# Mutating a nanobody against a gammaproteobacterial mobile element protein

The target, a mobile element protein from Gammaproteobacteria (possibly just one domain of it): MVSLRYREKFRRALYCLAVGEGDVRDRLRGAYNQIRLLRDDEVPQGIRLEWLSILEELTRHGALIQSGVILKDALNHTLSRMRNKTARKIAERIYRIAIDLQ

The starting binder, a nanobody (VHH): QVQLVESGGGLVQAGGSLRLSCAASRRTSSIRSMAWFRQAPGKEREFVAKIFWVTGSTTYGDSVKGRFTISRDKGKNTVYLQMDSLKPEDTAVYYCAADTEFGDIEYPQFVDYWGQGTQVTVSS

Here is the predicted structure of the unmutated complex.
């Protein structure tokens, strides 16, 4: 396939990281929202575990819920607690996947 | 569909230990995380621990932190709960839970599959 959906989603994620507003944590929000839309069977086996690991790390703290009300979803809660150094490492992992798929 | 079967419950004296297991049968899809919940009589179901399937990252409820350990064996599609330093307050039905869509499994409304539960009773 010359143009595959997983290549497009990772390309869009890279665009968010490169030209998105805000710091790297803000740009990771856009990148996450692109790559989370893929189904497992769309992602090549060689990158599937890394893709899933990135999604897990970006949601590791879960939602912030108080009295049954969601104050922050899992992504925003996790990013709010993340140091920029950690966020840059995750962004680099997304970047490397996106570049290697080209 | 995923079926979750808990085992390992029982009666134990305070200060004792138990290990719960939860096997996922007929698993053909992507489990993203698994968790344990518990429900004491007259109380709402309470989050105990969760584990992300790929990385193995864990989170614990405040009341069990330091005493309970969640783990998984990917080859057996099984999650475990090692419960140490048990207290009478830990008496409850323990439920295995699974999430297939990166939901916030710490909250029951995001659980995709529940086990039937296993009774743990801690006597003084």
């Amino acid at each position: 396939m010359v143009s595959l959906r997983y290549r497009e989603k990772f390309r869009r994620a890279l665009y968010c990281l490169a030209v998105g507003e805000g710091d790297v944590r803000d740009r990771l929000r856009g990148a996450y929202n692109q790559i989370r839309l893929l189904r497992d069977d769309e992602v090549p086996q060689g990158i599937r575990l890394e893709w899933l690991s990135i999604l897990e790390e970006l949601t590791r703290h879960g939602a912030l819920i108080q009295s049954g009300v969601i104050l922050k979803d899992a992504l925003n809660h996790t990013l709010s607690r993340m140091r920029n150094k950690t966020a840059r490492k995750i962004a680099e992992r997304i970047y490397r996947i996106a570049i290697d798929l080209q | 569909q995923v079926q979750l079967v808990e085992s390992g419950g029982g009666l134990v004296q305070a200060g004792g230990s138990l290990r719960l297991s939860c096997a996922a049968s007929r698993r053909t899809s992507s489990i993203r995380s698994m968790a344990w919940f518990r429900q004491a009589p007259g109380k709402e179901r309470e989050f105990v621990a969760k584990i992300f399937w790929v990385t193995g990252s864990t989170t614990y409820g405040d009341s069990v932190k330091g005493r309970f350990t969640i783990s998984r064996d990917k080859g057996k599609n099984t999650v475990y709960l090692q419960m140490d330093s048990l207290k009478p307050e830990d008496t409850a039905v323990y439920y295995c839970a699974a999430d297939t869509e990166f939901g916030d499994i710490e909250y029951p409304q995001f659980v995709d599959y529940w086990g039937q539960g296993t009774q743990v009773t801690v006597s003084s």

Numbering runs sequentially along each chain, without an antibody numbering scheme. The site on the target includes Asp40, a helical face running from Leu49 to Thr59, a loop from Arg60 to Ala63, and strand residues including Ile65 and Ile70. In the starting design, the nanobody's CDR1 meets Asp40, CDR2 lies against the helix, and CDR3 reaches from the helix across to the loop and strands.

All structures and binding effects described here come from computational prediction, and none has been measured. Each variant is compared with its parent, the best design up to that point.

## 1. Serine 30 to lysine

Changing serine 30 to lysine in CDR1 gives a variant that scores below the parent. The binder's Ser30 starts out hydrogen bonded to the target's Asp40. Lysine could in principle turn that into a salt bridge, but the variant has no reliably predicted binding mode. One possible reason is reach: a partner at the right distance for a short serine may be too close for a long lysine. Serine stays.

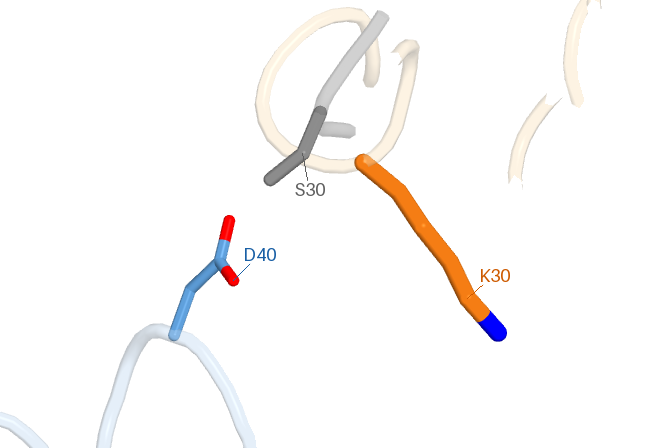
Serine 30 to lysine beside target Asp40, with the old side chain in gray, the new one in orange and target residues in blue, as in all the close-ups. Here and below, any dashes link polar atoms that lie close in one sampled model; the discussion ignores those that don't recur across predictions.

## 2. Phenylalanine 102 to tyrosine

With phenylalanine 102 mutated to tyrosine, the design scores below the parent. In CDR3, Phe102 rests against Leu52, Leu55 and Glu56 on the target helix. Tyrosine keeps the ring and adds a hydroxyl, which needs room and either water or a hydrogen-bonding partner. This leucine-rich surface may offer neither, although the new complex is too uncertain to show it. The mutation is dropped.

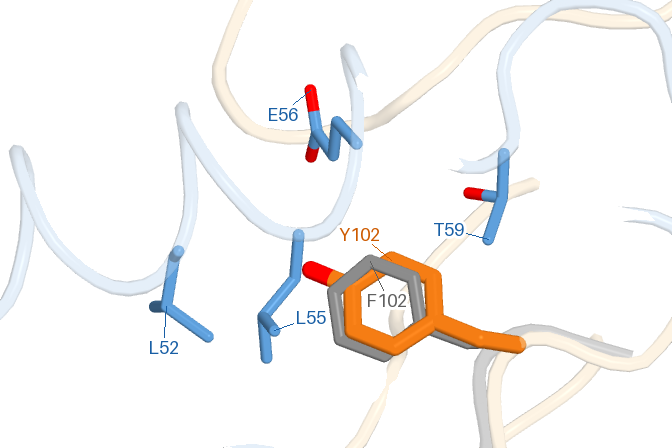
Phenylalanine 102 to tyrosine, shown with target Leu52, Leu55, Glu56 and Thr59.

## 3. Aspartate 104 to glutamate

Aspartate 104 to glutamate, also in CDR3, scores below the parent. The binder's Asp104 lies against the target's Gly62 and Ala63 and hydrogen bonds to the Ala63 backbone. Glutamate carries the same charge one carbon farther out, which could spoil that bond without offering anything in exchange. No dependable placement emerges for the variant, and the parent stands.

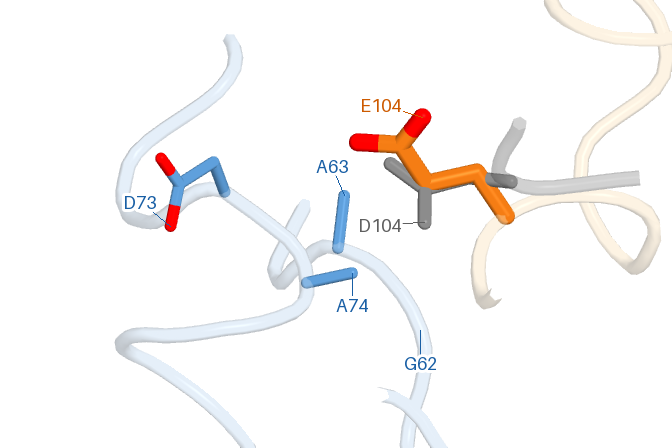
Aspartate 104 to glutamate, shown with target Gly62, Ala63, Asp73 and Ala74.

## 4. Phenylalanine 110 to tyrosine

The variant carrying phenylalanine 110 to tyrosine scores far below the parent. Phe110, late in CDR3, makes a nonpolar contact with the target's Ile70. With tyrosine, the prediction no longer settles on how the proteins meet. An isoleucine side chain has nothing to offer a hydroxyl, so a polarity mismatch is plausible, though that one contact hardly explains so large a drop. Phenylalanine is kept.

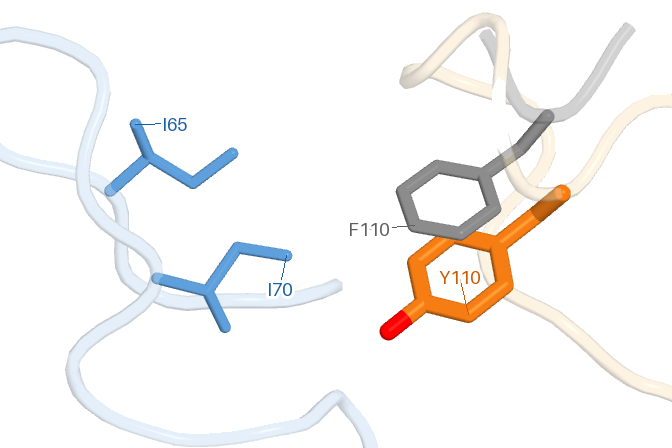
Phenylalanine 110 to tyrosine, shown with target Ile65 and Ile70.

## 5. Phenylalanine 52 to tyrosine

Mutating phenylalanine 52 to tyrosine in CDR2 yields a design that scores below the parent. The binder's Phe52 sits against the target's Glu56 and Arg60. Both are charged, but their side chains also have hydrocarbon stretches on which a ring can rest. A hydroxyl might seem welcome near their polar tips, yet the variant's position on the target is unresolved. The fit may be too close for an extra atom, and the change is discarded.

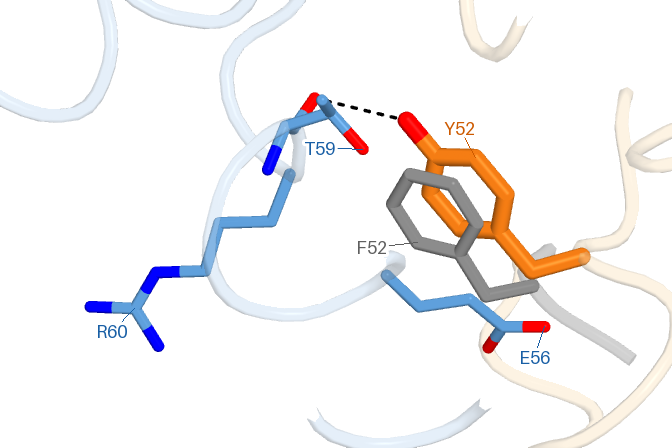
Phenylalanine 52 to tyrosine, shown with target Glu56, Thr59 and Arg60.

## 6. Serine 30 to arginine

Serine 30 to arginine scores below the parent. As with lysine, a long cation replaces the small residue that hydrogen bonds to the target's Asp40, and no trustworthy complex results. The binder's Arg32 already forms a salt bridge with Asp40, so a second positive side chain may only crowd it. That reading would fit both substitutions. Ser30 remains.

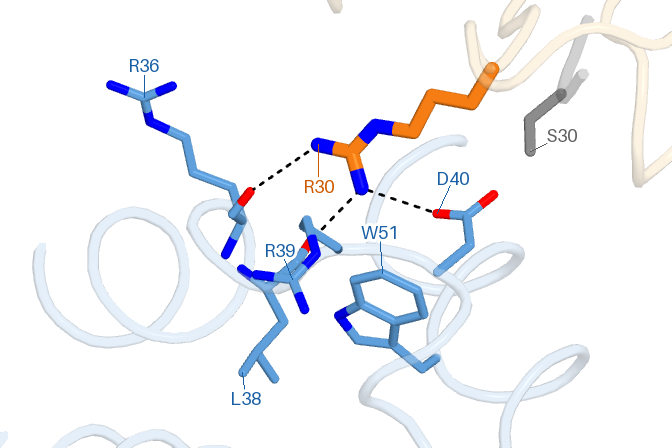
Serine 30 to arginine, shown with target Arg36, Leu38, Arg39, Asp40 and Trp51.

## 7. Phenylalanine 52 to glycine

When phenylalanine 52 goes to glycine, the variant scores below the parent. Glycine removes the whole side chain that covers the target's Glu56 and Arg60, and it makes the backbone more flexible. Either effect could explain why the model cannot place this binder with confidence. The mutation is not carried forward.

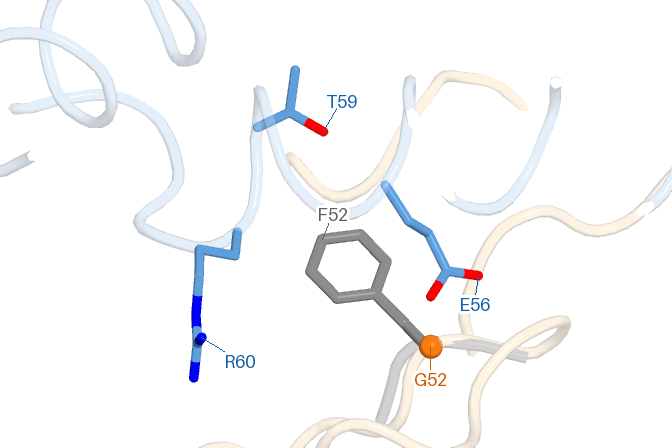
Phenylalanine 52 to glycine, shown with target Glu56, Thr59 and Arg60.

## 8. Aspartate 104 to tryptophan

Aspartate 104 to tryptophan scores far above the parent. The aspartate's contact with the target's Gly62 and its hydrogen bond to Ala63 are gone. In their place, Trp104 spreads over Ala63, Ile65 and Ile70. A broad indole ring suits these nonpolar side chains, which suggests that both aspartate and glutamate leave a hydrophobic patch underused.

New hydrogen bonds also appear nearby, all to the target's backbone: from the binder's Lys50 to Arg60, from the backbone of Gly103 to Ala63, and from Tyr107 to Ile65. Meanwhile, the binder's Phe102 loses touch with Leu52. The predicted gain may therefore reflect a resettling of the interface as well as the ring's own contacts. The Trp104 variant becomes the parent.

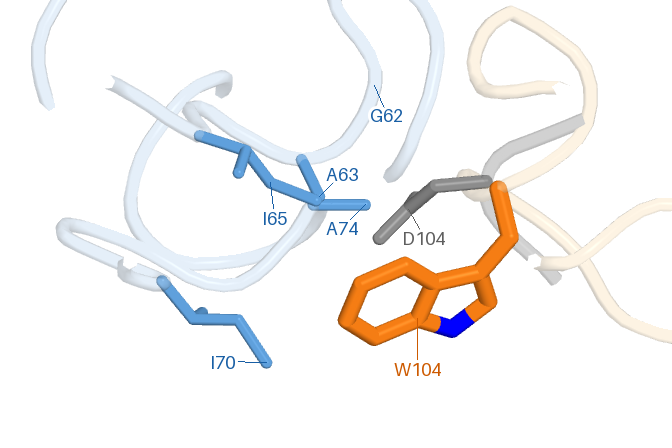
Aspartate 104 to tryptophan, shown with target Gly62, Ala63, Ile65, Ile70 and Ala74.

## 9. Phenylalanine 110 to methionine

On this parent, phenylalanine 110 to methionine scores below the unmutated design. The binder's Phe110 now leans on the target's Ile65, whereas Met110 keeps no consistent contact with the target. The hydrogen bond from the binder's Tyr107 to the Ile65 backbone also disappears. Taken with the tyrosine result, this suggests that the position needs both a rigid ring and a nonpolar edge. Phe110 stays.

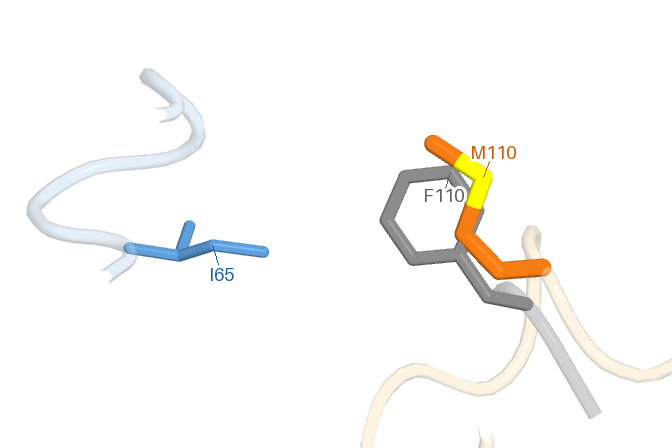
Phenylalanine 110 to methionine, shown with target Ile65.

## 10. Glutamate 106 to glutamine

Glutamate 106 to glutamine in CDR3 scores about level with the parent. The binder's Glu106 only grazes the target's His61, and Gln106 brushes His61 and Gly62 just as lightly. Removing the charge while keeping the shape seems to matter little at this edge of the interface. With nothing gained, the parent keeps its glutamate.

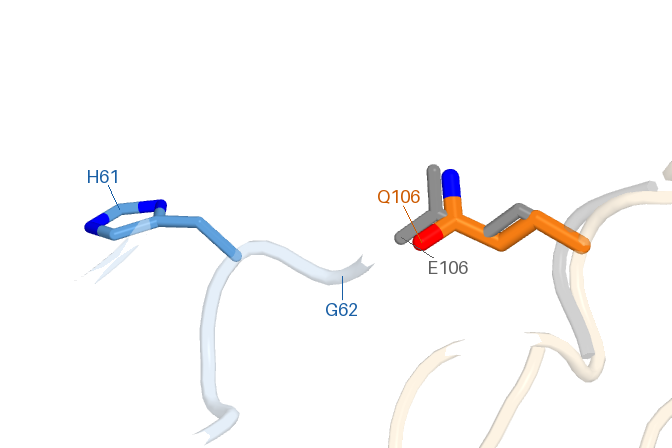
Glutamate 106 to glutamine, shown with target His61 and Gly62.

## 11. Phenylalanine 52 to isoleucine

Replacing phenylalanine 52 with isoleucine gives a variant that scores far below the parent. Isoleucine is hydrophobic too, but it is shorter and branches next to the backbone, so it probably cannot reproduce the flat face that Phe52 presents to the target's Glu56 and Arg60. The modelled docking is too doubtful to supply new contacts. The parent is unchanged.

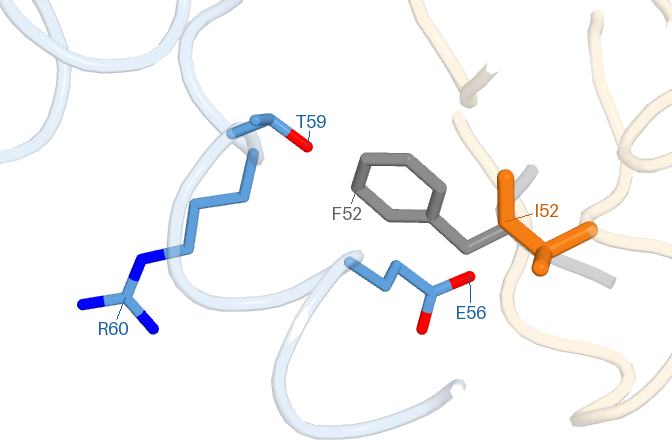
Phenylalanine 52 to isoleucine, shown with target Glu56, Thr59 and Arg60.

## 12. Glycine 103 to isoleucine

Glycine 103 to isoleucine in CDR3 scores far below the parent. The binder's Gly103 makes a main-chain hydrogen bond with the target's Ala63, while Ile103 has no lasting contact at all. The losses spread: the binder's Trp104 comes away from Ile65 and Ile70, and Lys50 loses its bond to the Arg60 backbone. Glycine probably permits a close approach or a loop shape that a branched side chain prevents, and it is retained.

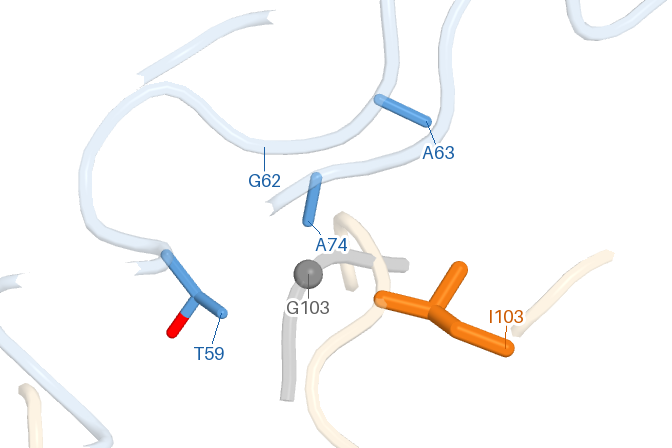
Glycine 103 to isoleucine, shown with target Thr59, Gly62, Ala63 and Ala74.

## 13. Phenylalanine 102 to methionine

A variant with phenylalanine 102 changed to methionine scores far below the parent. In this parent, Phe102 nestles against the target's Leu55, Glu56 and Thr59. Methionine keeps the nonpolar character but trades the ring for a flexible chain, and no convincing bound arrangement is found. Since tyrosine also falls short here, the helix seems to favor phenylalanine's particular shape. The mutation is set aside.

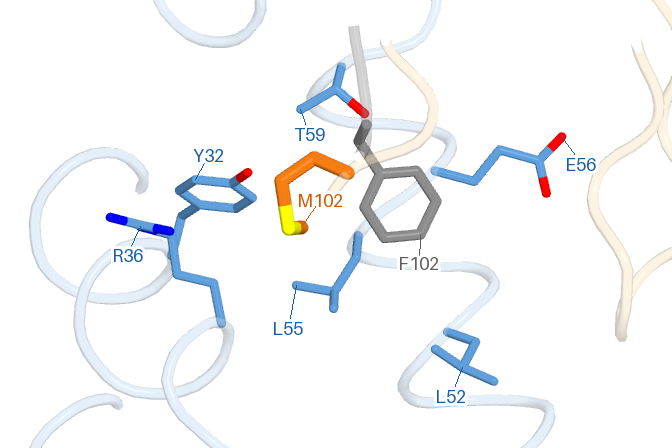
Phenylalanine 102 to methionine, shown with nearby target residues including Leu52, Leu55, Glu56 and Thr59.

## 14. Tyrosine 107 to methionine

Tyrosine 107 to methionine in CDR3 scores below the parent. The binder's Tyr107 both lies against the target's Ala63 and Ile65 and hydrogen bonds to their backbone. Met107 keeps only the nonpolar contact with Ile65. Elsewhere, the binder's Phe110 picks up Ile70, but Trp104 loses Ile65 and Lys50 loses its bond to Arg60. Tyrosine's combination of packing and hydrogen bonding appears to help position the loop, so it stays.

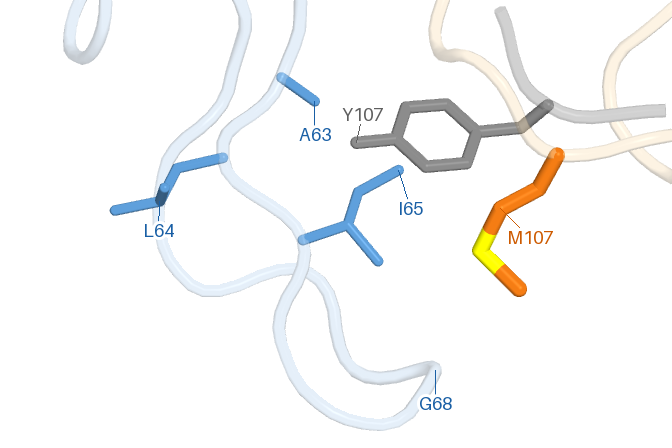
Tyrosine 107 to methionine, shown with target Ala63, Leu64, Ile65 and Gly68.

## 15. Phenylalanine 52 to glutamine

Mutating phenylalanine 52 to glutamine produces a design that scores far below the parent. Gln52 still touches the target's Glu56 and Arg60, and even adds a hydrogen bond to the Glu56 backbone, so the contacts alone do not explain the drop. A slim polar side chain may cover that surface less well than a ring, and burying an amide costs it its bonds to water. Phe52 is kept.

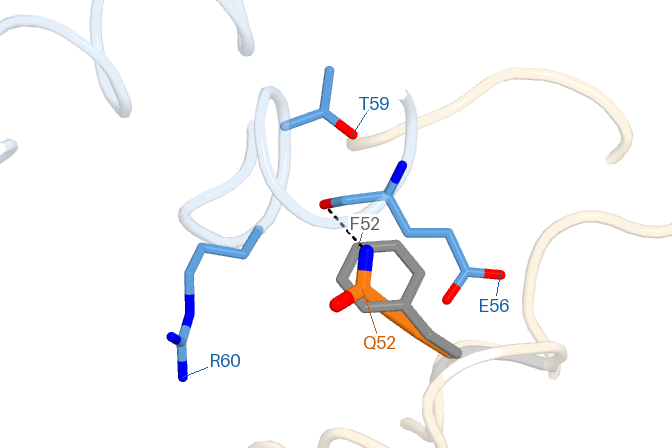
Phenylalanine 52 to glutamine, shown with target Glu56, Thr59 and Arg60.

## 16. Aspartate 99 to asparagine

With aspartate 99 changed to asparagine near the start of CDR3, the variant scores above the parent. Neither residue makes a persistent contact with the target, so the interface offers no direct explanation. The mutation removes a negative charge with little change in size, which might favor the loop's bound shape or ease repulsion from acidic residues, but both ideas are guesses. Asn99 joins Trp104 in the new parent.

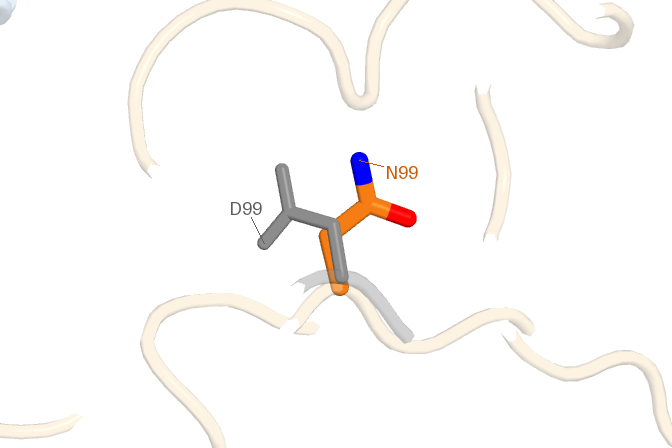
Aspartate 99 to asparagine, with no target residue near enough to be drawn.

## 17. Lysine 50 to methionine

Lysine 50 to methionine in CDR2 scores below the parent. The binder's Lys50 hydrogen bonds to the backbone of the target's Arg60. Methionine is similar in length but lacks the amino group, and it holds no stable target contact. The binder's Ser57 also loses its hydrogen bond to Arg60, and both the Trp104 contact and the Tyr107 hydrogen bond with Ile65 go, although Phe110 gains Ile70. The lysine seems to help hold the wider interface in register, and it remains.

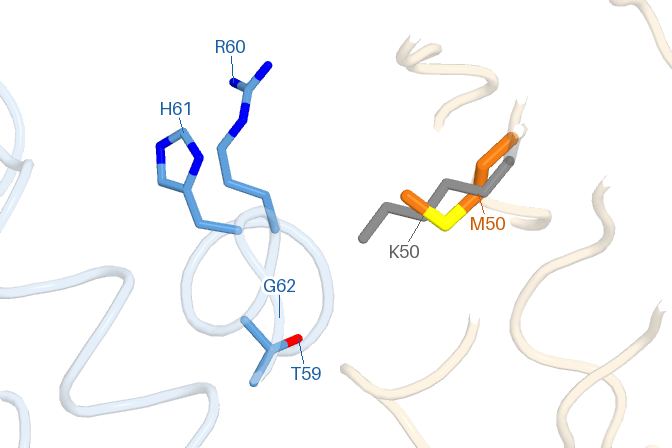
Lysine 50 to methionine, shown with target Thr59, Arg60, His61 and Gly62.

## 18. Arginine 32 to asparagine

Arginine 32 to asparagine in CDR1 scores far below the parent. The binder's Arg32 forms a salt bridge with the target's Asp40, and asparagine has neither the charge nor the reach to replace it. The variant's orientation on the target becomes uncertain, consistent with this ion pair anchoring one end of the site. Arginine is retained.

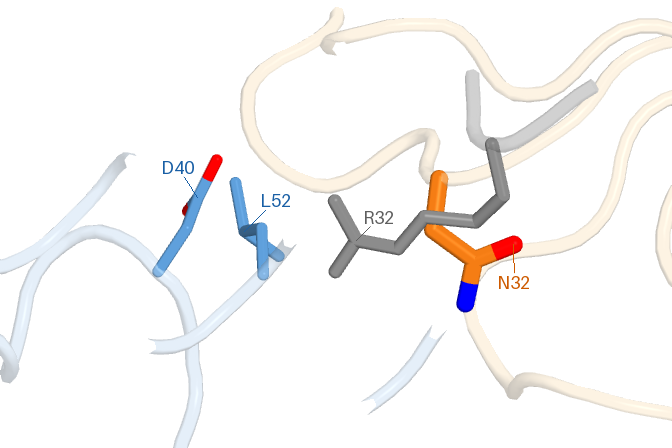
Arginine 32 to asparagine, shown with target Asp40 and Leu52.

## The best design and what the target favors

The best design carries aspartate 104 to tryptophan and aspartate 99 to asparagine. It scores far above the starting nanobody, and its predicted interface is of moderate confidence.

Its sequence is: QVQLVESGGGLVQAGGSLRLSCAASRRTSSIRSMAWFRQAPGKEREFVAKIFWVTGSTTYGDSVKGRFTISRDKGKNTVYLQMDSLKPEDTAVYYCAANTEFGWIEYPQFVDYWGQGTQVTVSS

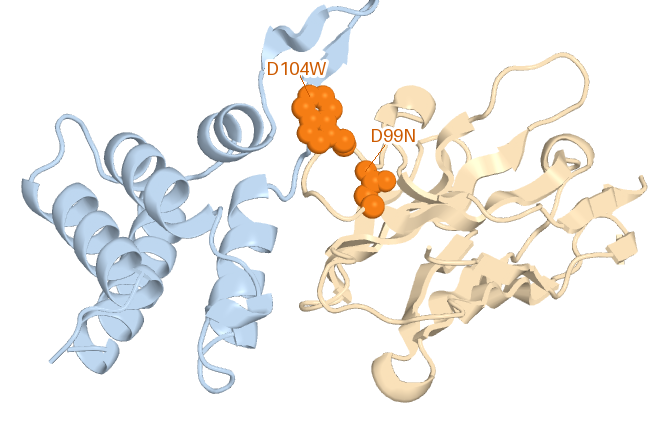
The whole final complex, with the target in pale blue, the binder in pale orange and the side chains that differ from the start as orange spheres.

The predictions favor a large aromatic at binder position 104, covering the target's Ala63, Ile65 and Ile70. Around it, they favor glycine at 103 for the close backbone approach, tyrosine at 107 for packing and hydrogen bonding, and phenylalanine at 110 against Ile65. On the target helix, the binder's Phe52 and Phe102 outperform every replacement tried. Val54 and Thr55 also contact the helix and hydrogen bond to Glu56, but neither is tested by mutation.

Among polar residues, the models favor the binder's Arg32 opposite the target's Asp40, and Lys50 reaching the backbone of Arg60. Asparagine is preferred to aspartate at binder position 99 for reasons that remain unclear, while glutamate and glutamine serve about equally at 106.

The changes the predictions disfavor are long cations at binder position 30, a bulky branched residue at 103, acids at 104, and swapping the interface phenylalanines for tyrosine or for the non-aromatic residues tried. In these models, the target rewards closely fitted rings on its nonpolar surfaces, held in place by a salt bridge and by hydrogen bonds to its exposed backbone.